User: Which surface of the target does this nanobody cover? The target is a bacterial ImmA/IrrE family metallo-endopeptidase.

Target sequence: MRVRRWRSSMTGVAWEVRYETGEVSRLIEAPRPKGPMSAAIFLHEIGHHAIGFTRYKPRCLEEYHAWAWALDAMERYGVQVTDAVRRRMHASLHYAIAKAARRKLRELPPELVPFLSPPPRRPRRSRR

Starting nanobody: EVQLVESGGGLVQAGGSLRLSCVASGILFRPSLMAWYRQPPGNERDWVATIFRIHTTYADSVKGRFTVSRDNAKNTLYLQMNSLEPEDTATYYCWDVVEGIWGQGTLVTVSS

Folding the sequences together gives this model.
Amino acid sequence: MRVRRWRSSMTGVAWEVRYETGEVSRLIEAPRPKGPMSAAIFLHEIGHHAIGFTRYKPRCLEEYHAWAWALDAMERYGVQVTDAVRRRMHASLHYAIAKAARRKLRELPPELVPFLSPPPRRPRRSRR
Amino acid sequence: EVQLVESGGGLVQAGGSLRLSCVASGILFRPSLMAWYRQPPGNERDWVATIFRIHTTYADSVKGRFTVSRDNAKNTLYLQMNSLEPEDTATYYCWDVVEGIWGQGTLVTVSS
């Protein structure tokens, strides 16, 4: 697995390139891991490669397992899974459900049911 | 063009019940992912409940009191509100998560 590009934004992507020789290159783009959020996004893209791209259907279930792998890896590496990271995972999975619904998914994987609610709001700021 | 129209709001005494409706127009098939939100006076819009096919989920503050359902023949989403409390006073909105469309809202006032 190789990082094709380090991103300046808190976004990522993971993919495979299969060559005619049968060789497979496993690629990601992600922010450099500097804190919990960048680490979570980085590990989430690695999580897609760790779980495999064809193992889980539909796509929202793959997203769930990639995030679950990432959070578990954060704990093993001693990186705090902050509330902000949990909110990002929730927002990502909520969005993945909306995409699945747009594609007329018949059955929601049980693992996704907790993410039917919108992500928890950030704590309200005090008035001036 | 898809439009959502809520109805059934009004004034009700604490402990009472109301049933809100959200009718979708301009589409033939039933949206699969819908939600109810509410906006109390002077506050932000709060999530109330979501329905995806047979799956429902509720905010903790309304669990056991509110029930979301749908009638596919009427293209209508319902919110049954029981054991109403003054803190339930809000404008209630229907939200189509897939299309990104809000209804215009229906006001619910719960008097003590």

Model: It covers a helix and the mostly looped stretch after it, roughly the target's Ile97 to Arg121. Numbering is sequential along each chain, with no antibody scheme. All structures and binding effects here are computed, not measured, and may be mistaken. The starting design is our reference until another improves on it.

User: The binder's Leu33 rests on the target's Ile97, Ala98 and Ala101, and its Phe52 on Ala101, Leu105, Leu108 and Leu116. Is the L33M, F52R variant a stronger binder?

Model: No, it's predicted to be far weaker, with no reliable binding position. Arginine probably suits that leucine-rich patch poorly, since burying a charge is costly, though methionine may share the blame.

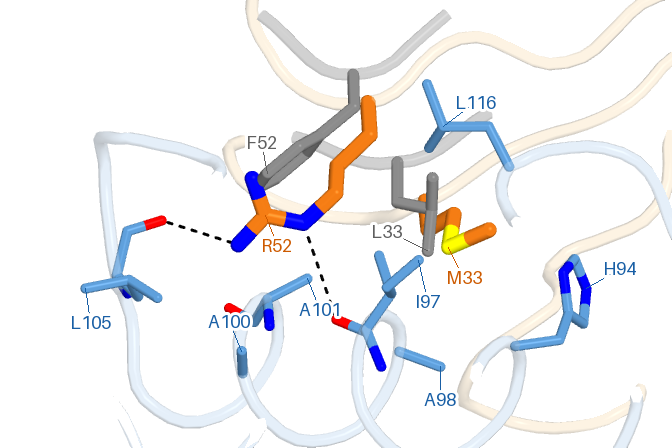
F52R and L33M near the target's Ile97, Ala101, Leu105 and Leu116, with old side chains gray, new ones orange and target residues blue. Dashes in these pictures mark polar contacts in a single prediction; the text goes by what most predictions agree on, which may be fewer bonds.

User: Do L33V and F52P, at those same hydrophobic contacts, disrupt association with the target?

Model: Yes, severely, by prediction, and the binder's placement is again uncertain. Both side chains are smaller, and proline may also strain the CDR2 backbone.

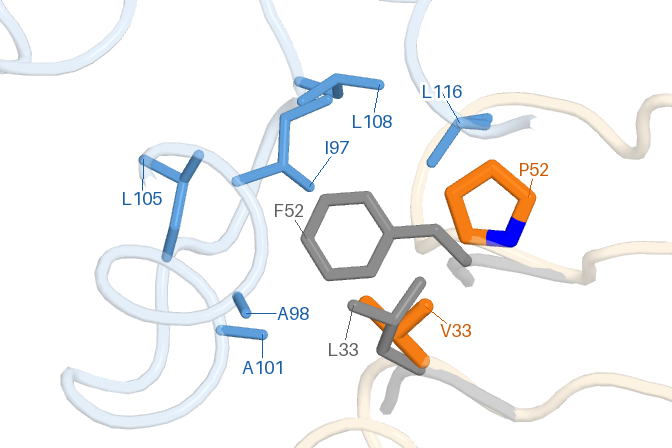
L33V and F52P, overlaid on the reference pose by the target's Ile97, Ala101 and Leu108.

User: The binder's Ile54 has no lasting target contact, while its Thr57 touches the target's Leu116. Would I54K with T57K be a step backward?

Model: No, a predicted step forward, and this design becomes the reference. Lys57 lies along the target's Pro114, Leu116 and Ser117, while Lys54 finds no regular partner. The binder's Arg53 loses a hydrogen bond to the target's Arg106 backbone. Lysine's long carbon chain plausibly covers more of the loop, but neither replacement is tested alone.

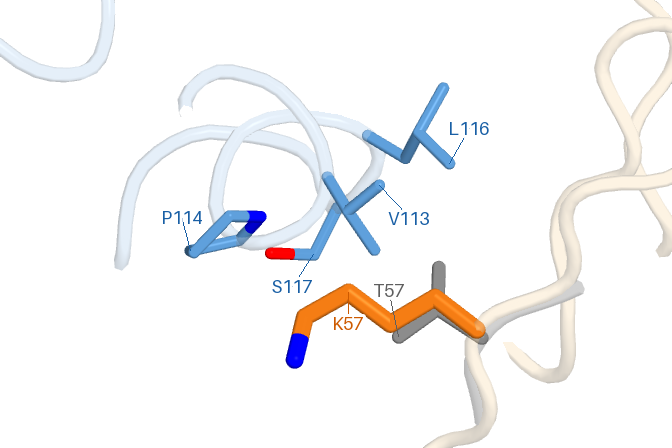
T57K beside the target's Pro114, Leu116 and Ser117.

User: Back to the binder's Leu33, on the target helix, and Phe52, on the target's Ala101, Leu105 and Leu108. Do L33S and F52L make a stronger binder?

Model: No, a much weaker one in the model. Ser33 keeps only the target's Ala98, and Leu52 trades Leu105 and Leu108 for Ile97 and Leu116. Smaller side chains probably underfill this surface, despite new contacts nearby.

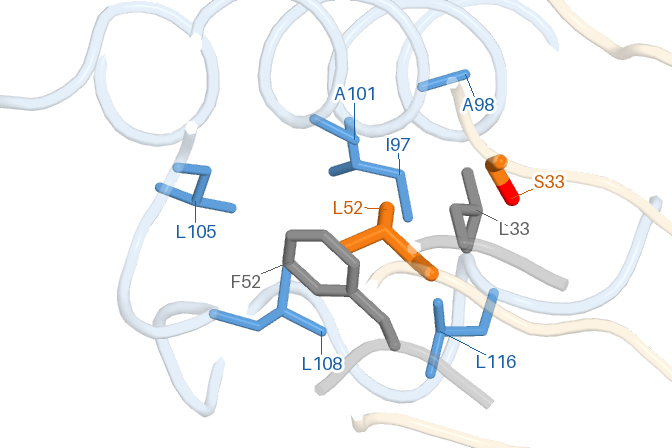
F52L and L33S near the target's Ile97, Ala98, Ala101 and Leu116.

User: The binder's Arg53 hydrogen-bonds to the target's Leu105 backbone and leans on Arg106, close to its like charge. Does R53I, with L33I at the helix contact, disrupt association?

Model: No, predicted association is about the same, so the reference stays. Ile33 retains leucine's partners, and Ile53 touches the target's Arg106 and Glu107. Relief from charge repulsion may offset the lost hydrogen bonding, which includes the binder's Thr50 bond to the target's Leu116.

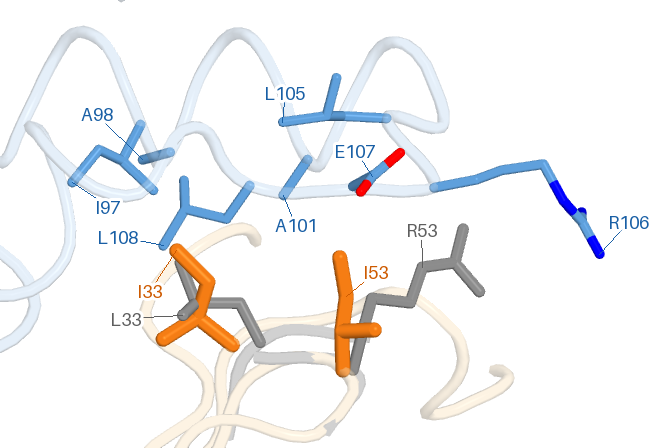
L33I and R53I near the target's Ile97, Ala101, Arg106 and Glu107.

User: The binder's Ser32 just grazes the target's Ala101, and its His55 meets Leu108 and Val113. Would S32L with H55Y be a step backward?

Model: No, it's a computed step forward and the new reference. Leu32 reaches the target's Lys104, and Tyr55 lies against Glu107 and Leu108. The binder's Arg53 also settles against the target's Leu105. The larger side chains probably extend the packing on either side of this loop, though their shares can't be separated.

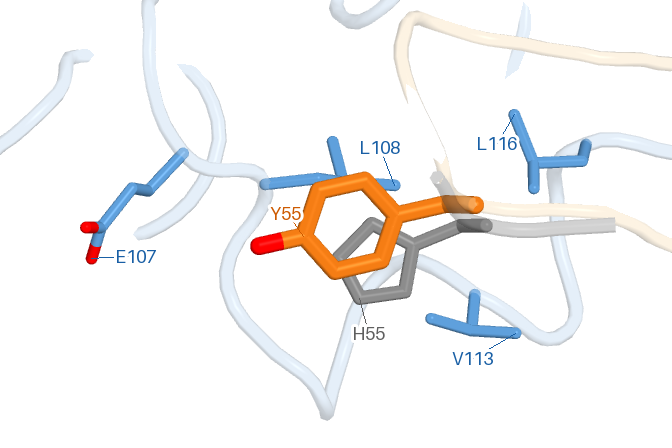
H55Y beside the target's Glu107, Leu108 and Val113.

User: Now the binder's Leu32 touches the target's Lys104, while its Phe52 covers Ala101, Leu105 and Leu108. Is the L32Y, F52S variant stronger?

Model: No, it's predicted to be weaker. Tyr32 moves to the target's Ala101, Ser52 holds no lasting contact, and the binder's Arg53 loses its bond to the target's Lys104 backbone. Serine likely leaves the hydrophobic patch unfilled.

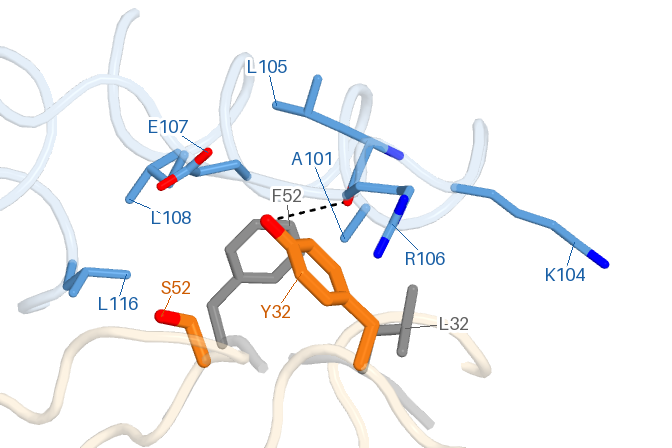
L32Y and F52S near the target's Ala101, Lys104, Leu105 and Leu108.

User: In this reference, the binder's Arg53 hydrogen-bonds to the backbone of the target's Lys104, Leu105 and Arg106. Its Val98, in CDR3, touches Ala98 and Arg102. Do R53H and V98L disrupt association?

Model: Yes, the prediction has it disrupted. Of those bonds, His53 keeps only the one to Leu105. Leu98 adds the target's Ala101 and a backbone hydrogen bond to Arg102, apparently without compensating. Histidine probably lacks arginine's reach and spread of donors.

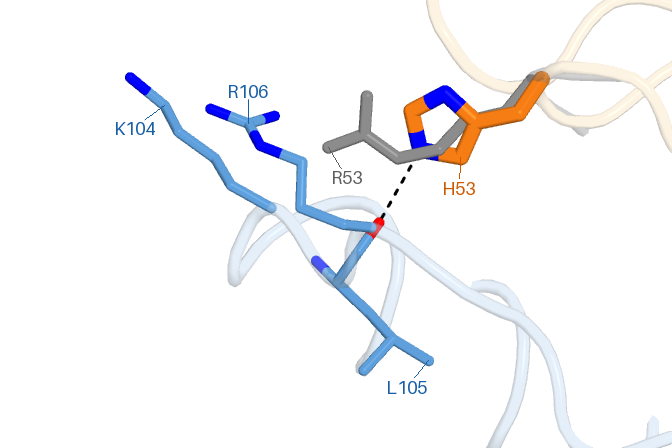
R53H beside the target's Lys104, Leu105 and Arg106.

User: The binder's Thr50 touches the target's Leu116 and hydrogen-bonds to its backbone, and its Tyr55 rests on Glu107 and Leu108. Would T50Y with Y55K be a step backward?

Model: Yes, predicted binding worsens. Lys55 forms a salt bridge with the target's Glu107 and Tyr50 touches Leu108 and Leu116, but the threonine's bond is gone. The binder shifts, pulling its Leu33 off the target's Ile97 and Ala98. A ring may be too bulky at position 50.

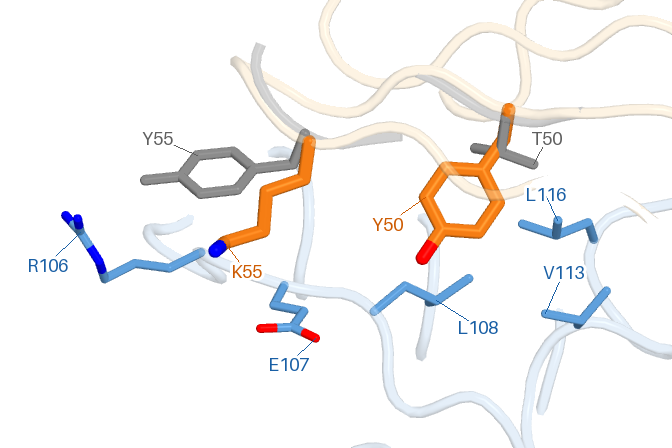
Y55K and T50Y near the target's Glu107, Leu108 and Leu116, with the old binder overlaid on the new pose.

User: Take the binder's Phe52, on the hydrophobic patch, and Arg53, on the loop backbone. Do F52L and R53S give a stronger binder?

Model: No, a far weaker one is expected. Leu52 keeps only the target's Leu108, and Ser53 merely brushes Arg106. Losing packing and hydrogen bonds together seems to outweigh a new salt bridge from the binder's Glu99 to the target's Arg102.

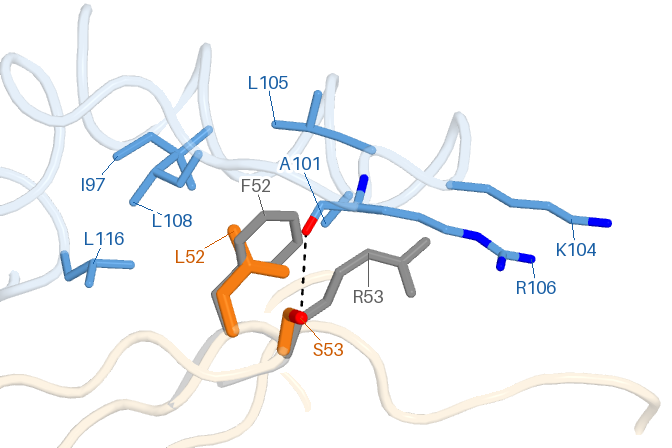
F52L and R53S near the target's Leu105, Arg106 and Leu108.

User: Does R53N, at that backbone contact, disrupt association when paired with V98L, by the target's Ala98 and Arg102?

Model: Yes, modelled association suffers. Asn53 bonds only to the target's Arg106 backbone, and Leu98 again adds Ala101. Asparagine is probably too short to span the loop, but V98L appears in both this design and the R53H one and could itself be costly.

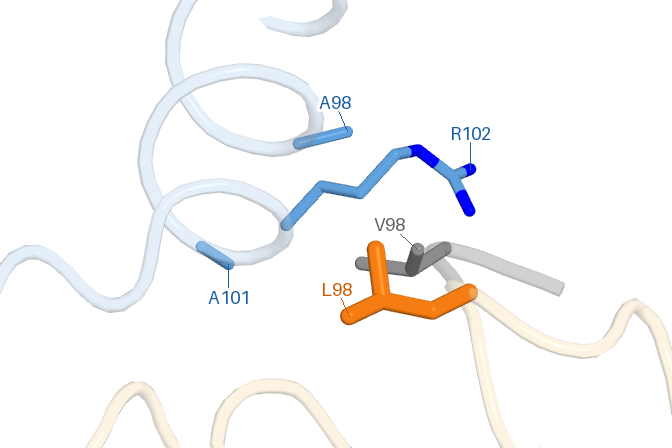
V98L beside the target's Ala98, Ala101 and Arg102.

User: Would L32V and F52M be a step backward, replacing the binder's contacts with the target's Lys104 and the hydrophobic patch?

Model: Yes, predicted binding worsens sharply. Val32 touches the target's Ala101 instead of Lys104, while Met52 holds Ala101 and Leu116 but misses Leu105 and Leu108. The binder's Arg53 loosens too, suggesting that these residues support one another around the loop.

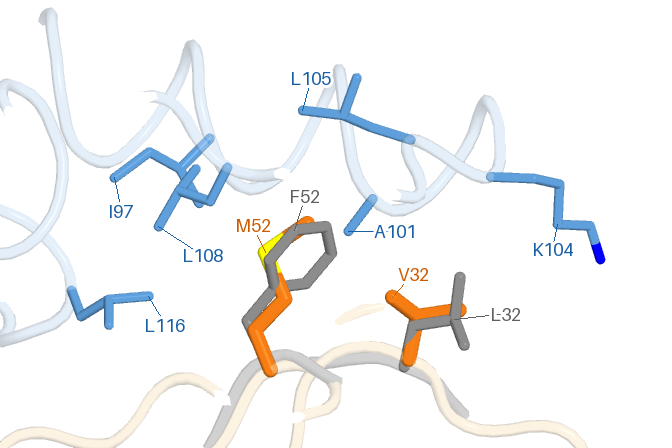
F52M and L32V near the target's Ala101, Lys104 and Leu116.

User: The binder's Thr50 and Arg53 both hydrogen-bond to target backbone. Is the T50Y, R53Y variant stronger?

Model: No, it's computed to be weaker. Tyr50 spreads over the target's His94, Leu116, Ser117 and Pro118, and Tyr53 lies on Leu105 and Arg106, but neither keeps those bonds. Broader contact seems a poor substitute for them.

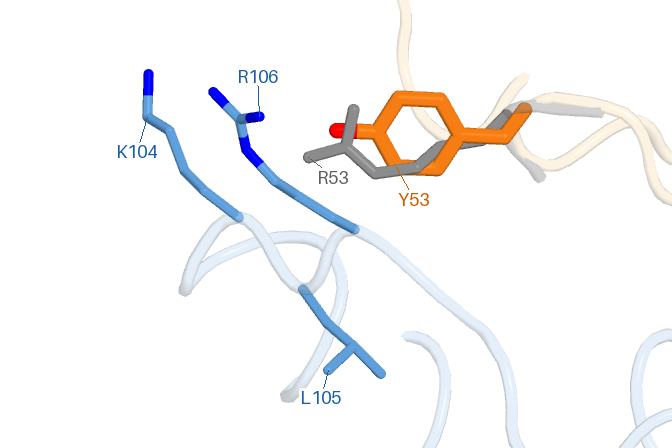
R53Y beside the target's Lys104, Leu105 and Arg106.

User: Do F52M and R53V, at the binder's hydrophobic and loop-backbone contacts, disrupt association?

Model: Yes, according to the prediction. Here Met52 keeps phenylalanine's partners, but Val53 only touches the target's Arg106, and its side chain cannot donate hydrogen bonds. That may explain the loss, although flexible methionine could also fit less snugly than a ring.

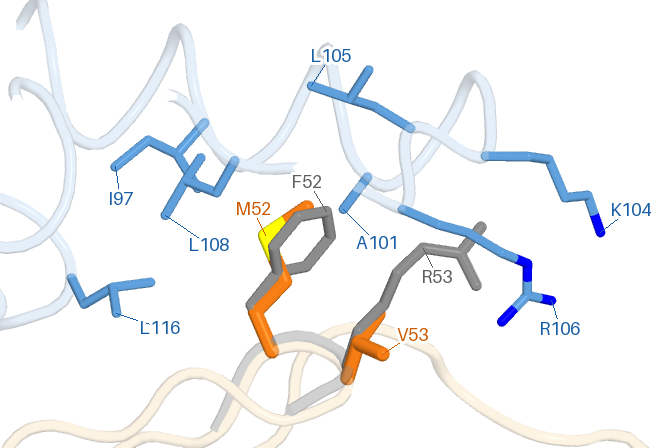
F52M and R53V near the target's Leu105, Arg106 and Leu108.

User: The binder's Thr50 bonds to the target's Leu116, and its Lys57 runs along Pro114, Leu116 and Ser117. Would T50D with K57N be a step backward?

Model: Yes, a large predicted one, with no dependable binding arrangement. Aspartate would put a charge against leucine, and asparagine offers less carbon surface than lysine, so either could be responsible.

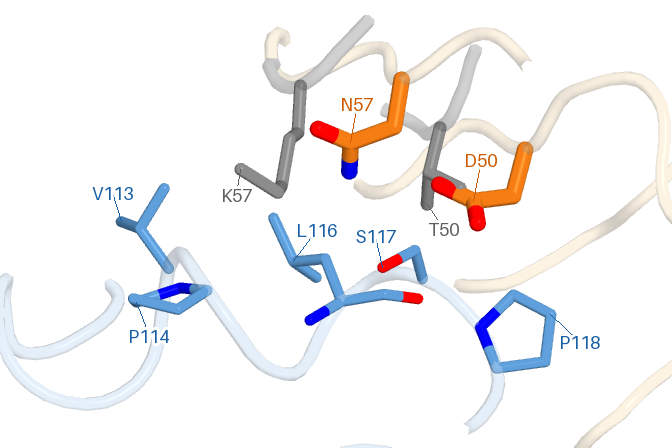
K57N and T50D near the target's Pro114, Leu116 and Ser117.

User: The binder's Tyr55 covers the target's Glu107 and Leu108, and its Val98 meets Ala98 and Arg102. Do Y55I and V98Y make it stronger?

Model: No, much weaker in the prediction. Ile55 keeps only the target's Leu108, and Tyr98 only Arg102. Position 55 may need a ring's breadth, while a ring may sit awkwardly against the helix.

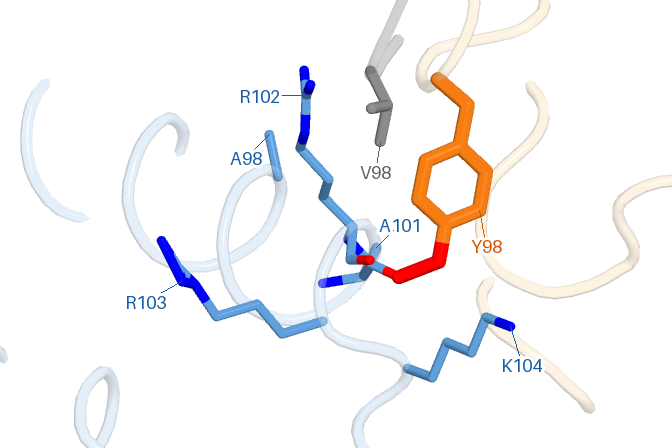
V98Y beside the target's Ala98, Ala101 and Arg102.

User: Do T50V and F52H disrupt association, replacing the binder's hydrogen bond to the target's Leu116 and its ring on the hydrophobic patch?

Model: Yes, association is predicted to weaken. Val50 still touches Leu116 but lacks a hydroxyl for the bond. His52 touches only Leu116, perhaps being too polar for the patch. A new salt bridge from the binder's Arg53 to the target's Glu107 doesn't rescue the design.

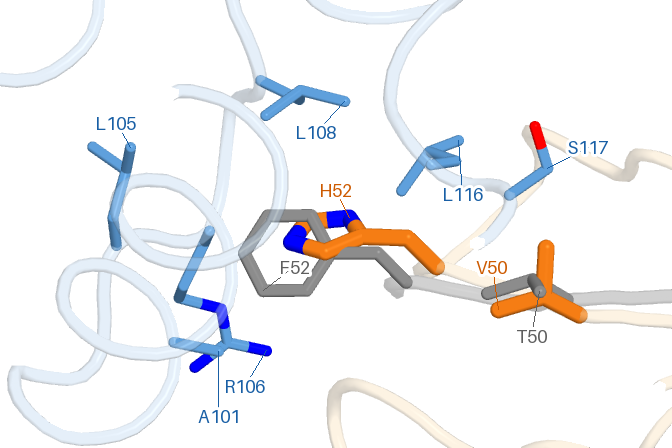
F52H and T50V near the target's Leu105, Leu108 and Leu116.

User: Would T50F, at the target's Leu116, and V98M, at its Ala98 and Arg102, be a step backward?

Model: Yes, modelled binding worsens greatly. Phe50 reaches the target's His94, Leu116, Ser117 and Pro118 without threonine's bond. Met98 swaps Ala98 for Ala101 and gains a backbone bond to Arg102. Crowding is possible, but the contacts don't explain so large a drop.

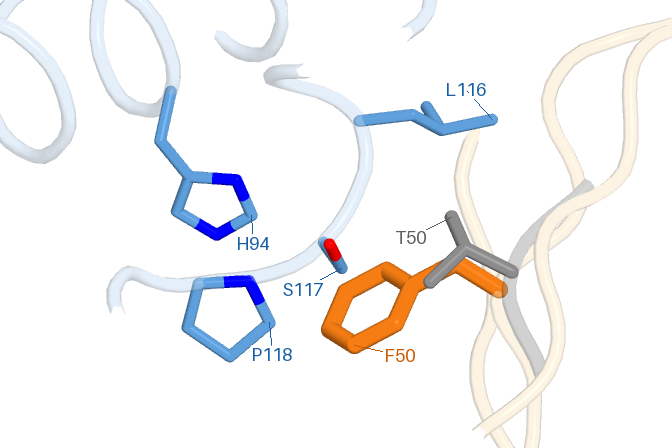
T50F beside the target's His94, Leu116, Ser117 and Pro118.

User: The binder's Tyr55 sits on the target's Glu107 and Leu108, and its Lys57 on Pro114, Leu116 and Ser117. Is the Y55K, K57Y variant stronger?

Model: No, it's predicted to be far weaker, and no trustworthy pose emerges. The composition is unchanged, so ring and lysine each seem suited to their own stretch of the target.

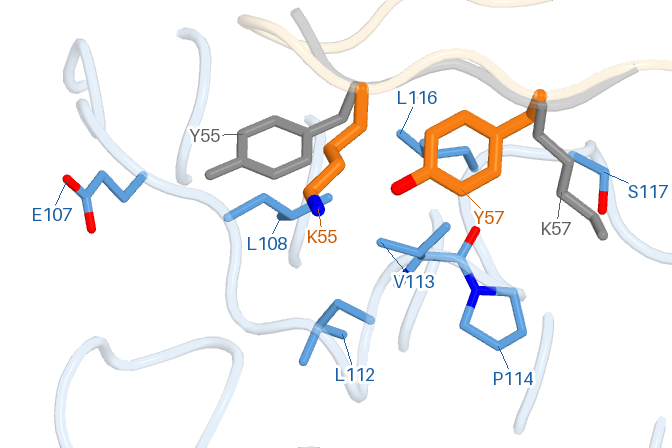
K57Y and Y55K, overlaid on the reference pose by the target's Glu107, Leu108, Pro114 and Leu116.

User: Which design comes out best overall?

Model: The one carrying S32L, I54K, H55Y and T57K, which is predicted to bind better than the start, with a confidently modelled interface.

Its sequence: EVQLVESGGGLVQAGGSLRLSCVASGILFRPLLMAWYRQPPGNERDWVATIFRKYTKYADSVKGRFTVSRDNAKNTLYLQMNSLEPEDTATYYCWDVVEGIWGQGTLVTVSS

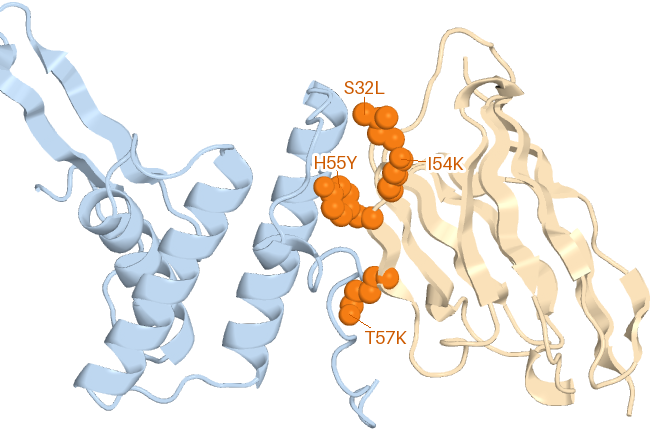
The final complex, with the target pale blue, the binder pale orange and side chains that differ from the start as orange spheres.

User: What does this target want from a binder?

Model: The replacements come in pairs, so individual preferences are inferences. The predictions favor phenylalanine at binder position 52 over the target's Ala101, Leu105 and Leu108, with leucine or possibly isoleucine at 33 and compact valine at 98 against the helix. They favor hydrogen bonds to exposed target backbone, from Thr50 to Leu116 and from Arg53 to Lys104 through Arg106, although isoleucine at 53 is tolerated in an earlier background.

Around that core they favor the binder's Leu32, Tyr55 and Lys57, with Lys54 carried along. In the framework, which stays unchanged, Trp47 rests on the target's Ser117 and Pro118, and Glu44 pairs with Arg121 and Arg124.

They argue against small, polar or charged side chains at 52, rings at 50 and extra bulk at 98, and against giving up hydrophobic packing or backbone hydrogen bonds for a salt bridge.